# Tuning a minibinder against a PTS EIIB domain protein

The starting design is a helical, 81-residue minibinder set against a PTS EIIB type-3 domain-containing protein from Eubacteriales.

Starting design: MEDEEVARILERVESIAEEHGRDPEALKELVRELARSREEVDELDEVLEEALDSGSFSPEQKRLIFILRFIIYKFFPRGRR

Target: MTQIFYKWTSQMKHACLCENEKTICFCNETYHAHVIFHVQLSTIELVIQNKQTEETEFYLHFEAKDFKTTKENLQAFFSYLDGQHPHAESITVKDKQIRRILISCTSGFTSAYFANLMQAMFDTKKQAITVDALPITELESQIDHYDYVLLAPQIAYLYPQLTQKYGKKILRITAMDFATGDVKHALSQLPS

Predicted complex (target, then binder):
């Protein structure tokens, strides 16, 4: 699967090989970007760095478990590289019944990072909403404690099964929002 | 030799996860301890990237390597330390 996406990525406009054959590089006036294919691990890393600030604006690593979500993650990378940066002002969560949100990912460290950013935003706005992070393996035992569960892009391939089992409380964080840390845009996508 | 150093770093990550939970701030502090300059952060990241292709590490260990690379990219971009 990763070899198929390597070929697709190498055929994208302005792609070139870096010094490392597993890496495909892209450059434009604003960004240095690269896609790293770890074939033996079926894993892809997506990196976009600003040439002037030298900051990383987009980072995502994930296993290529299915074509649809893998393609979505790569499309988010190319959209960001092309300057499509969705932005939404965070609004107060209108559903007064929302108290607890769970961010779920493979390992818990990356979802904890995203959850911490979201919690800080709620704390700043003085909203009494708790954001926790748990690995996907702990979801079933804990899910009844949460009003919404937001799936990180690394486990987005589980969305069909999880929604079938748990219904409308299961939502997805886009690869764009997770990779950039855009908690405000992610919250703007919650049902009101 | 570098593989042995990476293995010791990953033992530290496992220790942190066991004792303090999956706290990204604890991993940020570990990276600060391991790399005191821009050059040392870059060297650490290069060693970690090479370790992903090594036959010396289990899939579980390589997941920890990806987590450390995530921490480096999020907290230690080239434009700051």
């Amino acid at each position: 699967m990763t070899q198929i996406f390597y070929k697709w990525t190498s055929q994208m406009k302005h792609a070139c090989l870096c010094e490392n054959e597993k890496t495909i590089c892209f450059c434009n006036e604003t960004y240095h970007a690269h896609v790293i294919f770890h074939v033996q691990l079926s894993t892809i890393e997506l990196v976009i760095q600003n040439k002037q600030t030298e900051e990383t604006e987009f980072y995502l690593h994930f296993e290529a478990k299915d074509f649809k979500t893998t393609k979505e993650n790569l499309q988010a990378f190319f959209s960001y590289l092309d300057g499509q940066h969705p932005h939404a002002e965070s609004i107060t969560v209108k559903d007064k019944q929302i108290r607890r949100i769970l961010i779920s990912c493979t390992s818990g460290f990356t979802s904890a990072y995203f959850a911490n950013l979201m919690q800080a935003m709620f704390d700043t706005k003085k909203q009494a909403i708790t954001v926790d992070a748990l690995p996907i393996t702990e979801l079933e035992s804990q899910i009844d404690h949460y009003d919404y569960v937001l799936l990180a892009p690394q486990i987005a391939y589980l969305y069909p099964q999880l929604t079938q089992k748990y219904g409308k409380k299961i939502l997805r964080i886009t690869a764009m929002d997770f990779a950039t840390g855009d908690v405000k845009h992610a919250l703007s996508q919650l049902p009101s | 030799m570098e593989d042995e150093e990476v293995a010791r770093i990953l033992e530290r990550v496992e220790s942190i996860a066991e004792e303090h939970g999956r706290d990204p701030e604890a991993l940020k502090e570990l990276v600060r301890e391991l790399a005191r300059s821009r050059e040392e952060v870059d060297e650490l990241d290069e060693v970690l990237e090479e370790a992903l292709d090594s036959g010396s590490f289990s899939p579980e260990q390589k997941r920890l390597i990806f987590i450390l690379r995530f921490i480096i990219y999020k907290f230690f971009p080239r434009g700051r330390r």

Every structure and binding outcome here is computed, not measured.

The binder's fourth helix lies across the target's strands, with binder F66, R69, F70 and Y73 meeting a surface that includes target E45, Y59 and H61. Binder A17, R22, P24 and L27 gather around the target helix bearing F109 and Y113, while the binder's third helix reaches target K22 and H38. Each candidate is made from, and compared with, the working design, meaning the best so far.

## F70T and Y73W

How do F70T and Y73W alter the way the binder recognises the target?

Result: Predicted recognition worsens sharply. In helix 4, binder T70 keeps target Y59 and hydrogen-bonds to H61, but gives up the phenylalanine's packing against T110 and Y113. Binder W73 trades packing on target T56 for Q49. Losing the ring at 70 is a plausible cause, though neither mutation is tested alone.

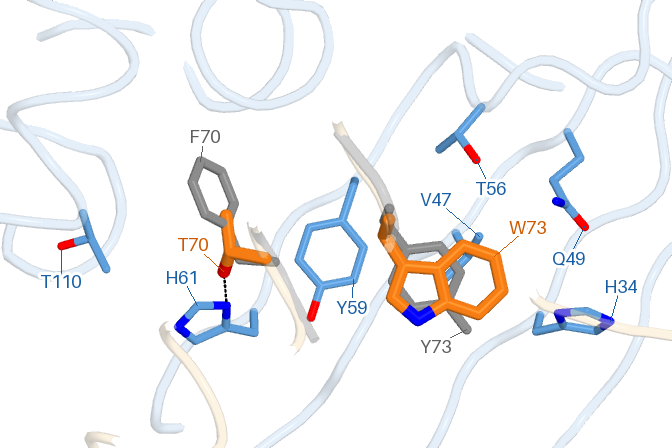
F70T and Y73W near target V47, Y59, H61 and T110, with old side chains gray, new ones orange and target residues blue. Each close-up shows one of several predicted models, with close polar atoms joined by dashes; the text goes by what most predictions agree on, which may be fewer bonds.

## R22F and G79S

Do R22F and G79S improve binding to the target?

Result: No, predicted binding is much worse. Binder loop residue R22 hydrogen-bonds to the target's S107 backbone, rests against G108, F109 and P135, and pairs with E138. Binder G79 only grazes target E54. Phenylalanine cannot supply arginine's polar bonds, but the candidate has no reliable placement to show what fails.

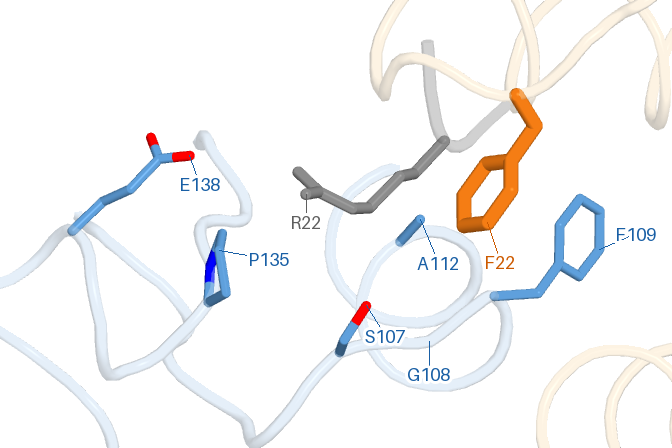
R22F beside target S107, F109, P135 and E138.

## R12E and R22Y

Do R12E and R22Y improve complementarity at the interface?

Result: No, modelled binding worsens greatly. Binder R12, in helix 1, has no stable contact with the target, so suspicion falls on the ring replacing R22. The mutations are not separated, however, and the binder's position becomes uncertain.

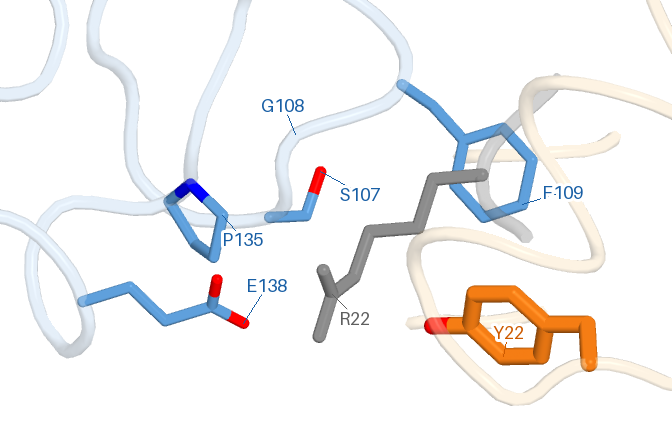
R22Y, overlaid on the earlier pose, near target S107, F109 and E138.

## L52F

Does L52F leave binding unchanged?

Result: No, predicted binding drops steeply. In helix 3, the leucine touches target H38, and phenylalanine also reaches L41 and H61. Across the interface, binder R22 loses target S107 and F109, and binder P24 loses target A112. The larger ring may nudge the binder off that helix.

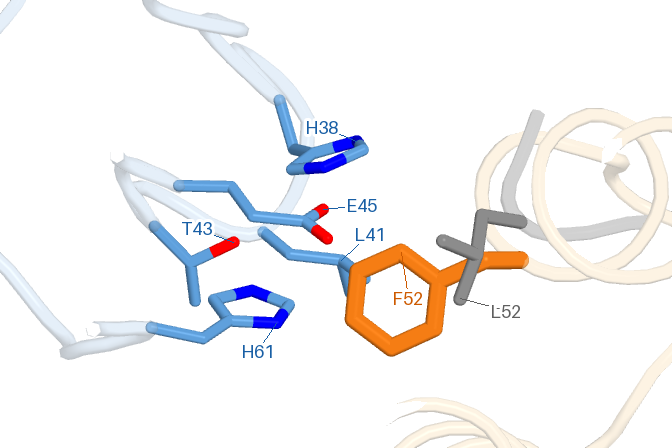
L52F beside target H38, L41 and H61.

## F66L

Up, down or flat: how does F66L affect binding?

Result: Up, as predicted binding improves, and F66L joins the working design. This helix 4 position gives up target H38 and L41, keeps T43, E45 and H61, and gains a hydrogen bond from its backbone to H61. Binder D53 also bonds to target H38, and binder R78 meets target E54. The smaller side chain may let the helix settle better on the strands.

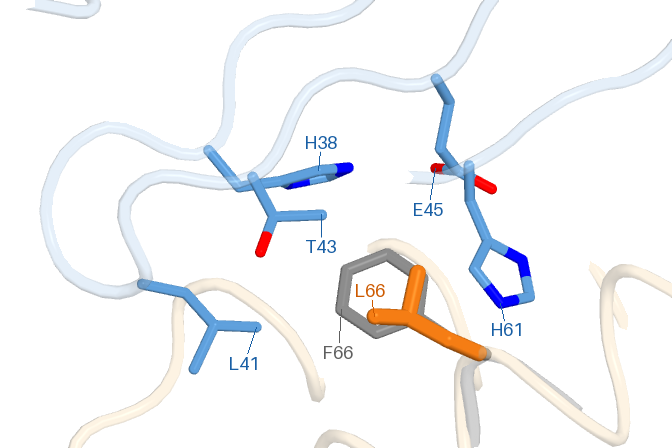
F66L among target H38, L41, T43, E45 and H61.

## R22L

Is the R22L candidate better, worse or a tie?

Result: Worse, by a wide predicted margin. The binder cannot be placed with confidence. Leucine can form neither arginine's hydrogen bond to target S107 nor its salt bridge to E138, suggesting that this loop needs a polar side chain.

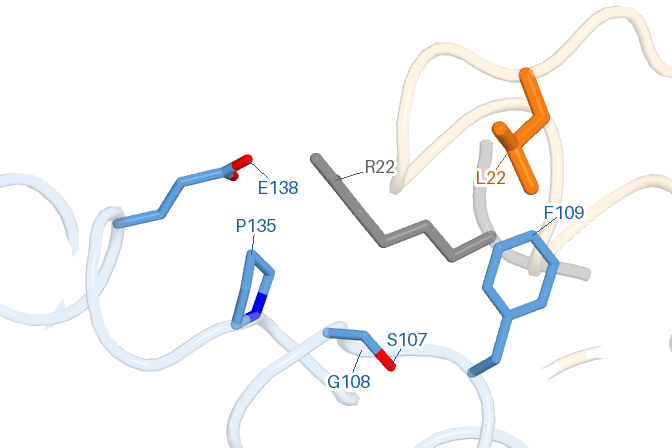
R22L, overlaid on the earlier pose, near target S107, P135 and E138.

## A17V

How does A17V alter recognition of the target?

Result: Modelled recognition worsens. Alanine in helix 1 sits against target F109, whereas the larger valine only brushes it. Binder R22 also shifts from target S107, G108 and F109 toward A112 and N116. A branched side chain may fit this spot poorly and displace the nearby loop.

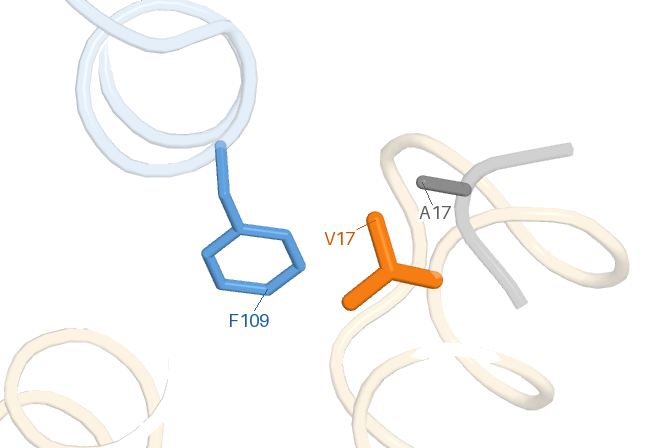
A17V beside target F109.

## R22V

Does R22V improve binding to the target?

Result: No, binding is expected to be far weaker, and no dependable pose emerges. Short and nonpolar, valine probably cannot replace the arginine's contacts along target S107, G108 and F109.

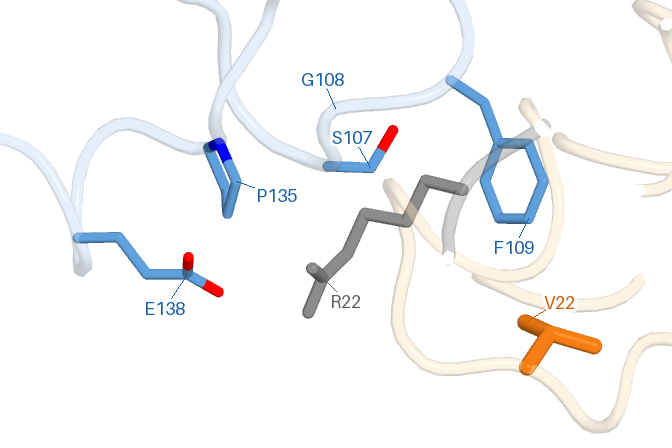
R22V, overlaid on the earlier pose, near target S107, G108 and F109.

## L52E

Does L52E improve complementarity with the target?

Result: No, computed binding worsens severely. The mutation puts a charge where leucine lies against target H38, and partly burying a carboxylate may be costly. The candidate's placement is too uncertain to confirm this.

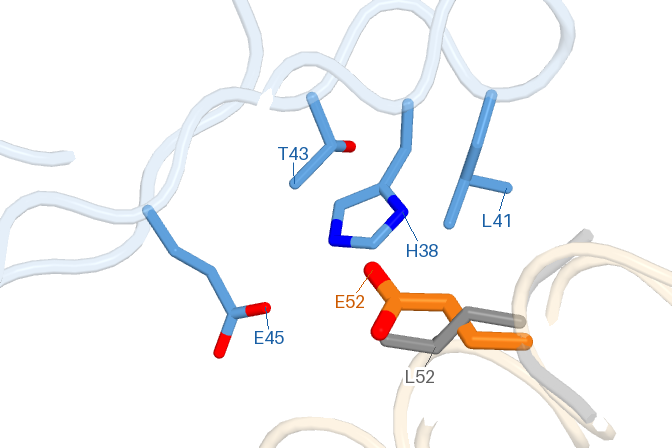
L52E, overlaid on the earlier pose, near target H38, L41 and E45.

## Y73L

Does Y73L leave binding unchanged?

Result: Yes, predicted binding is about the same, and the working design keeps tyrosine. Leucine still covers target V47 and Y59, and a backbone hydrogen bond to T56 replaces packing there. Binder L66 and K74 lose hydrogen bonds to target H61 and A179, respectively. Hydrophobic coverage seems to matter more at 73 than the ring itself.

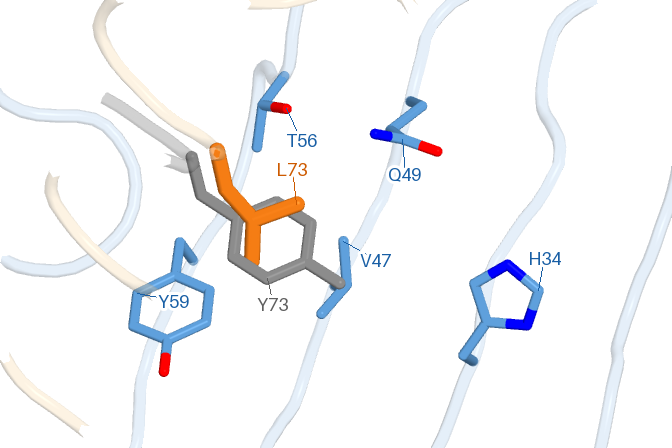
Y73L beside target V47, T56 and Y59.

## R69H and F70Y

Do R69H and F70Y send binding up, send it down or leave it flat?

Result: Down, and steeply so in the prediction. Binder R69 forms a salt bridge with target E45, while binder F70 nestles among target Y59, T110 and Y113. Histidine is shorter and mostly neutral, and tyrosine adds a hydroxyl that needs room and a partner. Either could hurt, and there is no trustworthy pose to distinguish them.

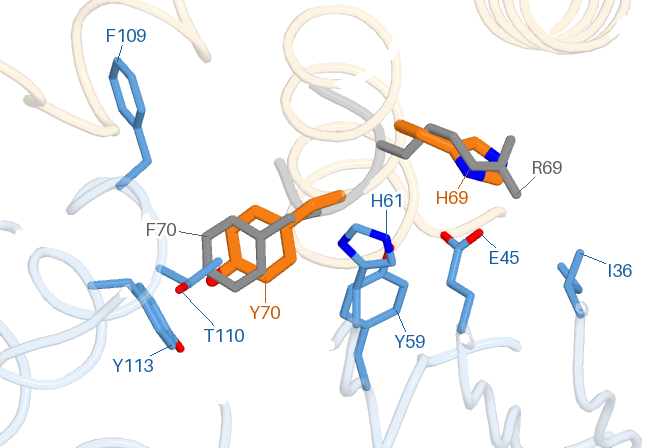
R69H and F70Y near target E45, Y59, T110 and Y113.

## K74R

Which tag fits K74R: better, worse or tie?

Result: Better in predicted binding, so K74R is carried forward. Like lysine, this helix 4 arginine lies against target Y113 and bonds to the A179 backbone. It adds hydrogen bonds to Y113 and the T180 backbone, probably because its broad guanidinium group can serve several acceptors at once. Binder R38 also pairs with target E54, as binder R78 stops packing there.

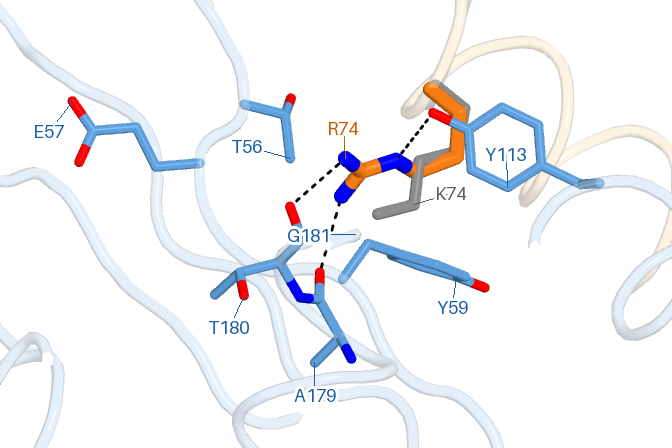
K74R beside target Y113, A179 and T180.

## R22K and I67A

How do R22K and I67A alter recognition of the target?

Result: Predicted recognition is essentially unchanged, and neither is kept. The binder's new lysine stays against target G108 and F109 without arginine's links to S107, P135 and E138, so those appear dispensable here. Alanine at 67, in helix 4, still touches target F109, where binder V13 takes over from A17.

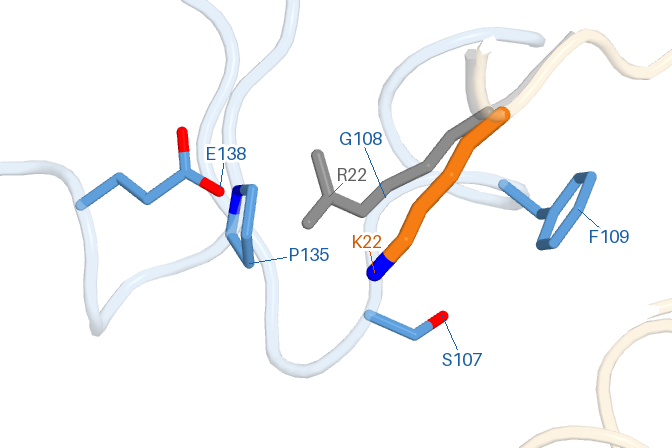
R22K near target G108, F109 and E138.

## R74Y and F75W

Do R74Y and F75W improve binding to the target?

Result: No, modelled binding is far worse. Both rings touch target Y113, but position 74 loses its hydrogen bonds to target Y113, A179 and T180, and binder R38 loses its salt bridge to target E54. The missing bonds may explain the fall, though tryptophan's bulk could contribute.

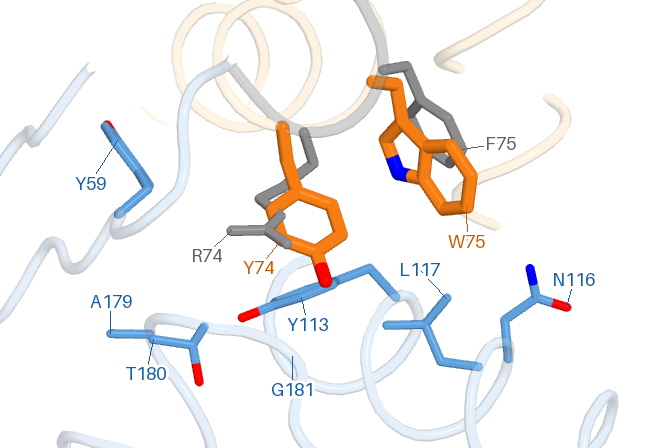
R74Y and F75W near target Y113, N116, A179 and T180.

## L52Y

Does L52Y improve complementarity at the interface?

Result: No, predicted binding worsens greatly. Tyrosine keeps target H38, adds L41 and T43, and hydrogen-bonds to T43. Yet binder Y73 loses packing on target T56, and binder R74 its bond to target T180. As with phenylalanine, local gains seem to cost fit elsewhere.

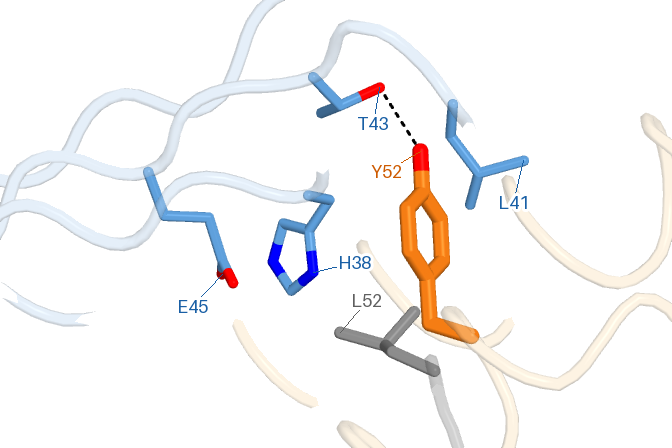
L52Y beside target H38, L41 and T43.

## R22E and K62Y

Do R22E and K62Y leave binding unchanged?

Result: No, predicted binding goes up, and both are kept. Binder E22 loses arginine's links to target S107, P135 and E138, but stays against G108 and F109 and hydrogen-bonds to the G108 backbone. A carboxylate may suit the exposed backbone amides at the start of this target helix. In helix 4, binder Y62 meets target Q40 instead of L41, while binder R63 picks up L41 and a salt bridge to target E63. Neither mutation can be credited alone.

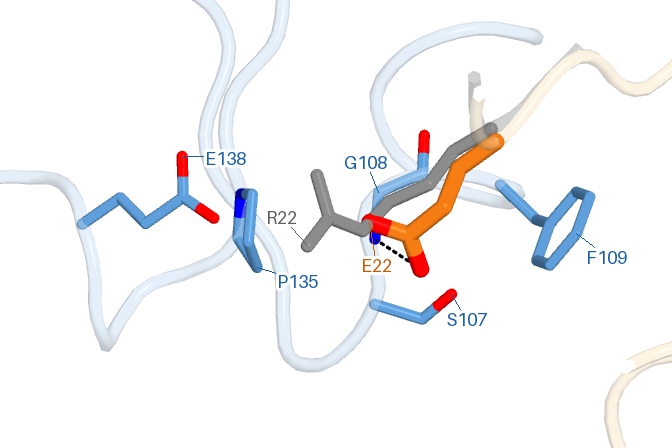
R22E near target S107, G108, F109 and E138.

## The design with R22E, K62Y, F66L and K74R

The best design overall carries these four mutations and is predicted to bind far better than the start, with a confidently modelled interface.

Final design: MEDEEVARILERVESIAEEHGEDPEALKELVRELARSREEVDELDEVLEEALDSGSFSPEQYRLILILRFIIYRFFPRGRR

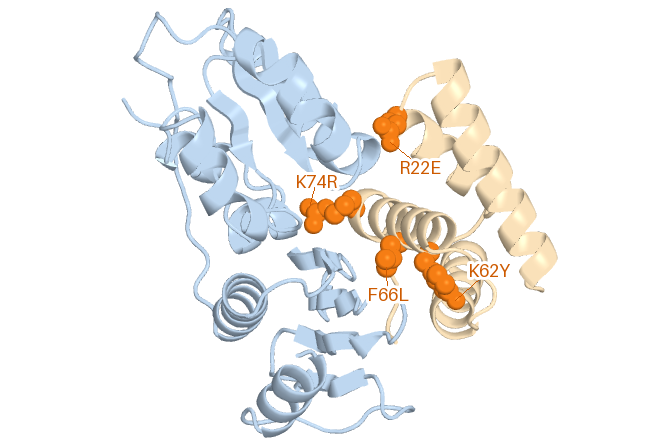
The final complex, with the target pale blue, the binder pale orange and side chains that differ from the start as orange spheres.

## What does this target want from a binder?

The predictions favor an interface carried by binder helix 4. Leucine is preferred to phenylalanine at 66, over target T43, E45 and H61. Arginine at 74 bonds to target Y113 and the A179 and T180 backbone, and either tyrosine or leucine at 73 covers target V47 and Y59. Binder R69, F70 and F75 are best retained, although they are only changed in paired mutations.

Around target F109, the predictions favor alanine over valine at binder 17 and a flexible, charged side chain at binder 22. Arginine, lysine and glutamate all fit there, the latter two alongside another mutation, whereas every candidate with an aromatic or aliphatic replacement fares far worse. At binder 52, against target H38, they favor leucine, so avoid aromatic rings or glutamate there, even when a larger side chain makes more contacts.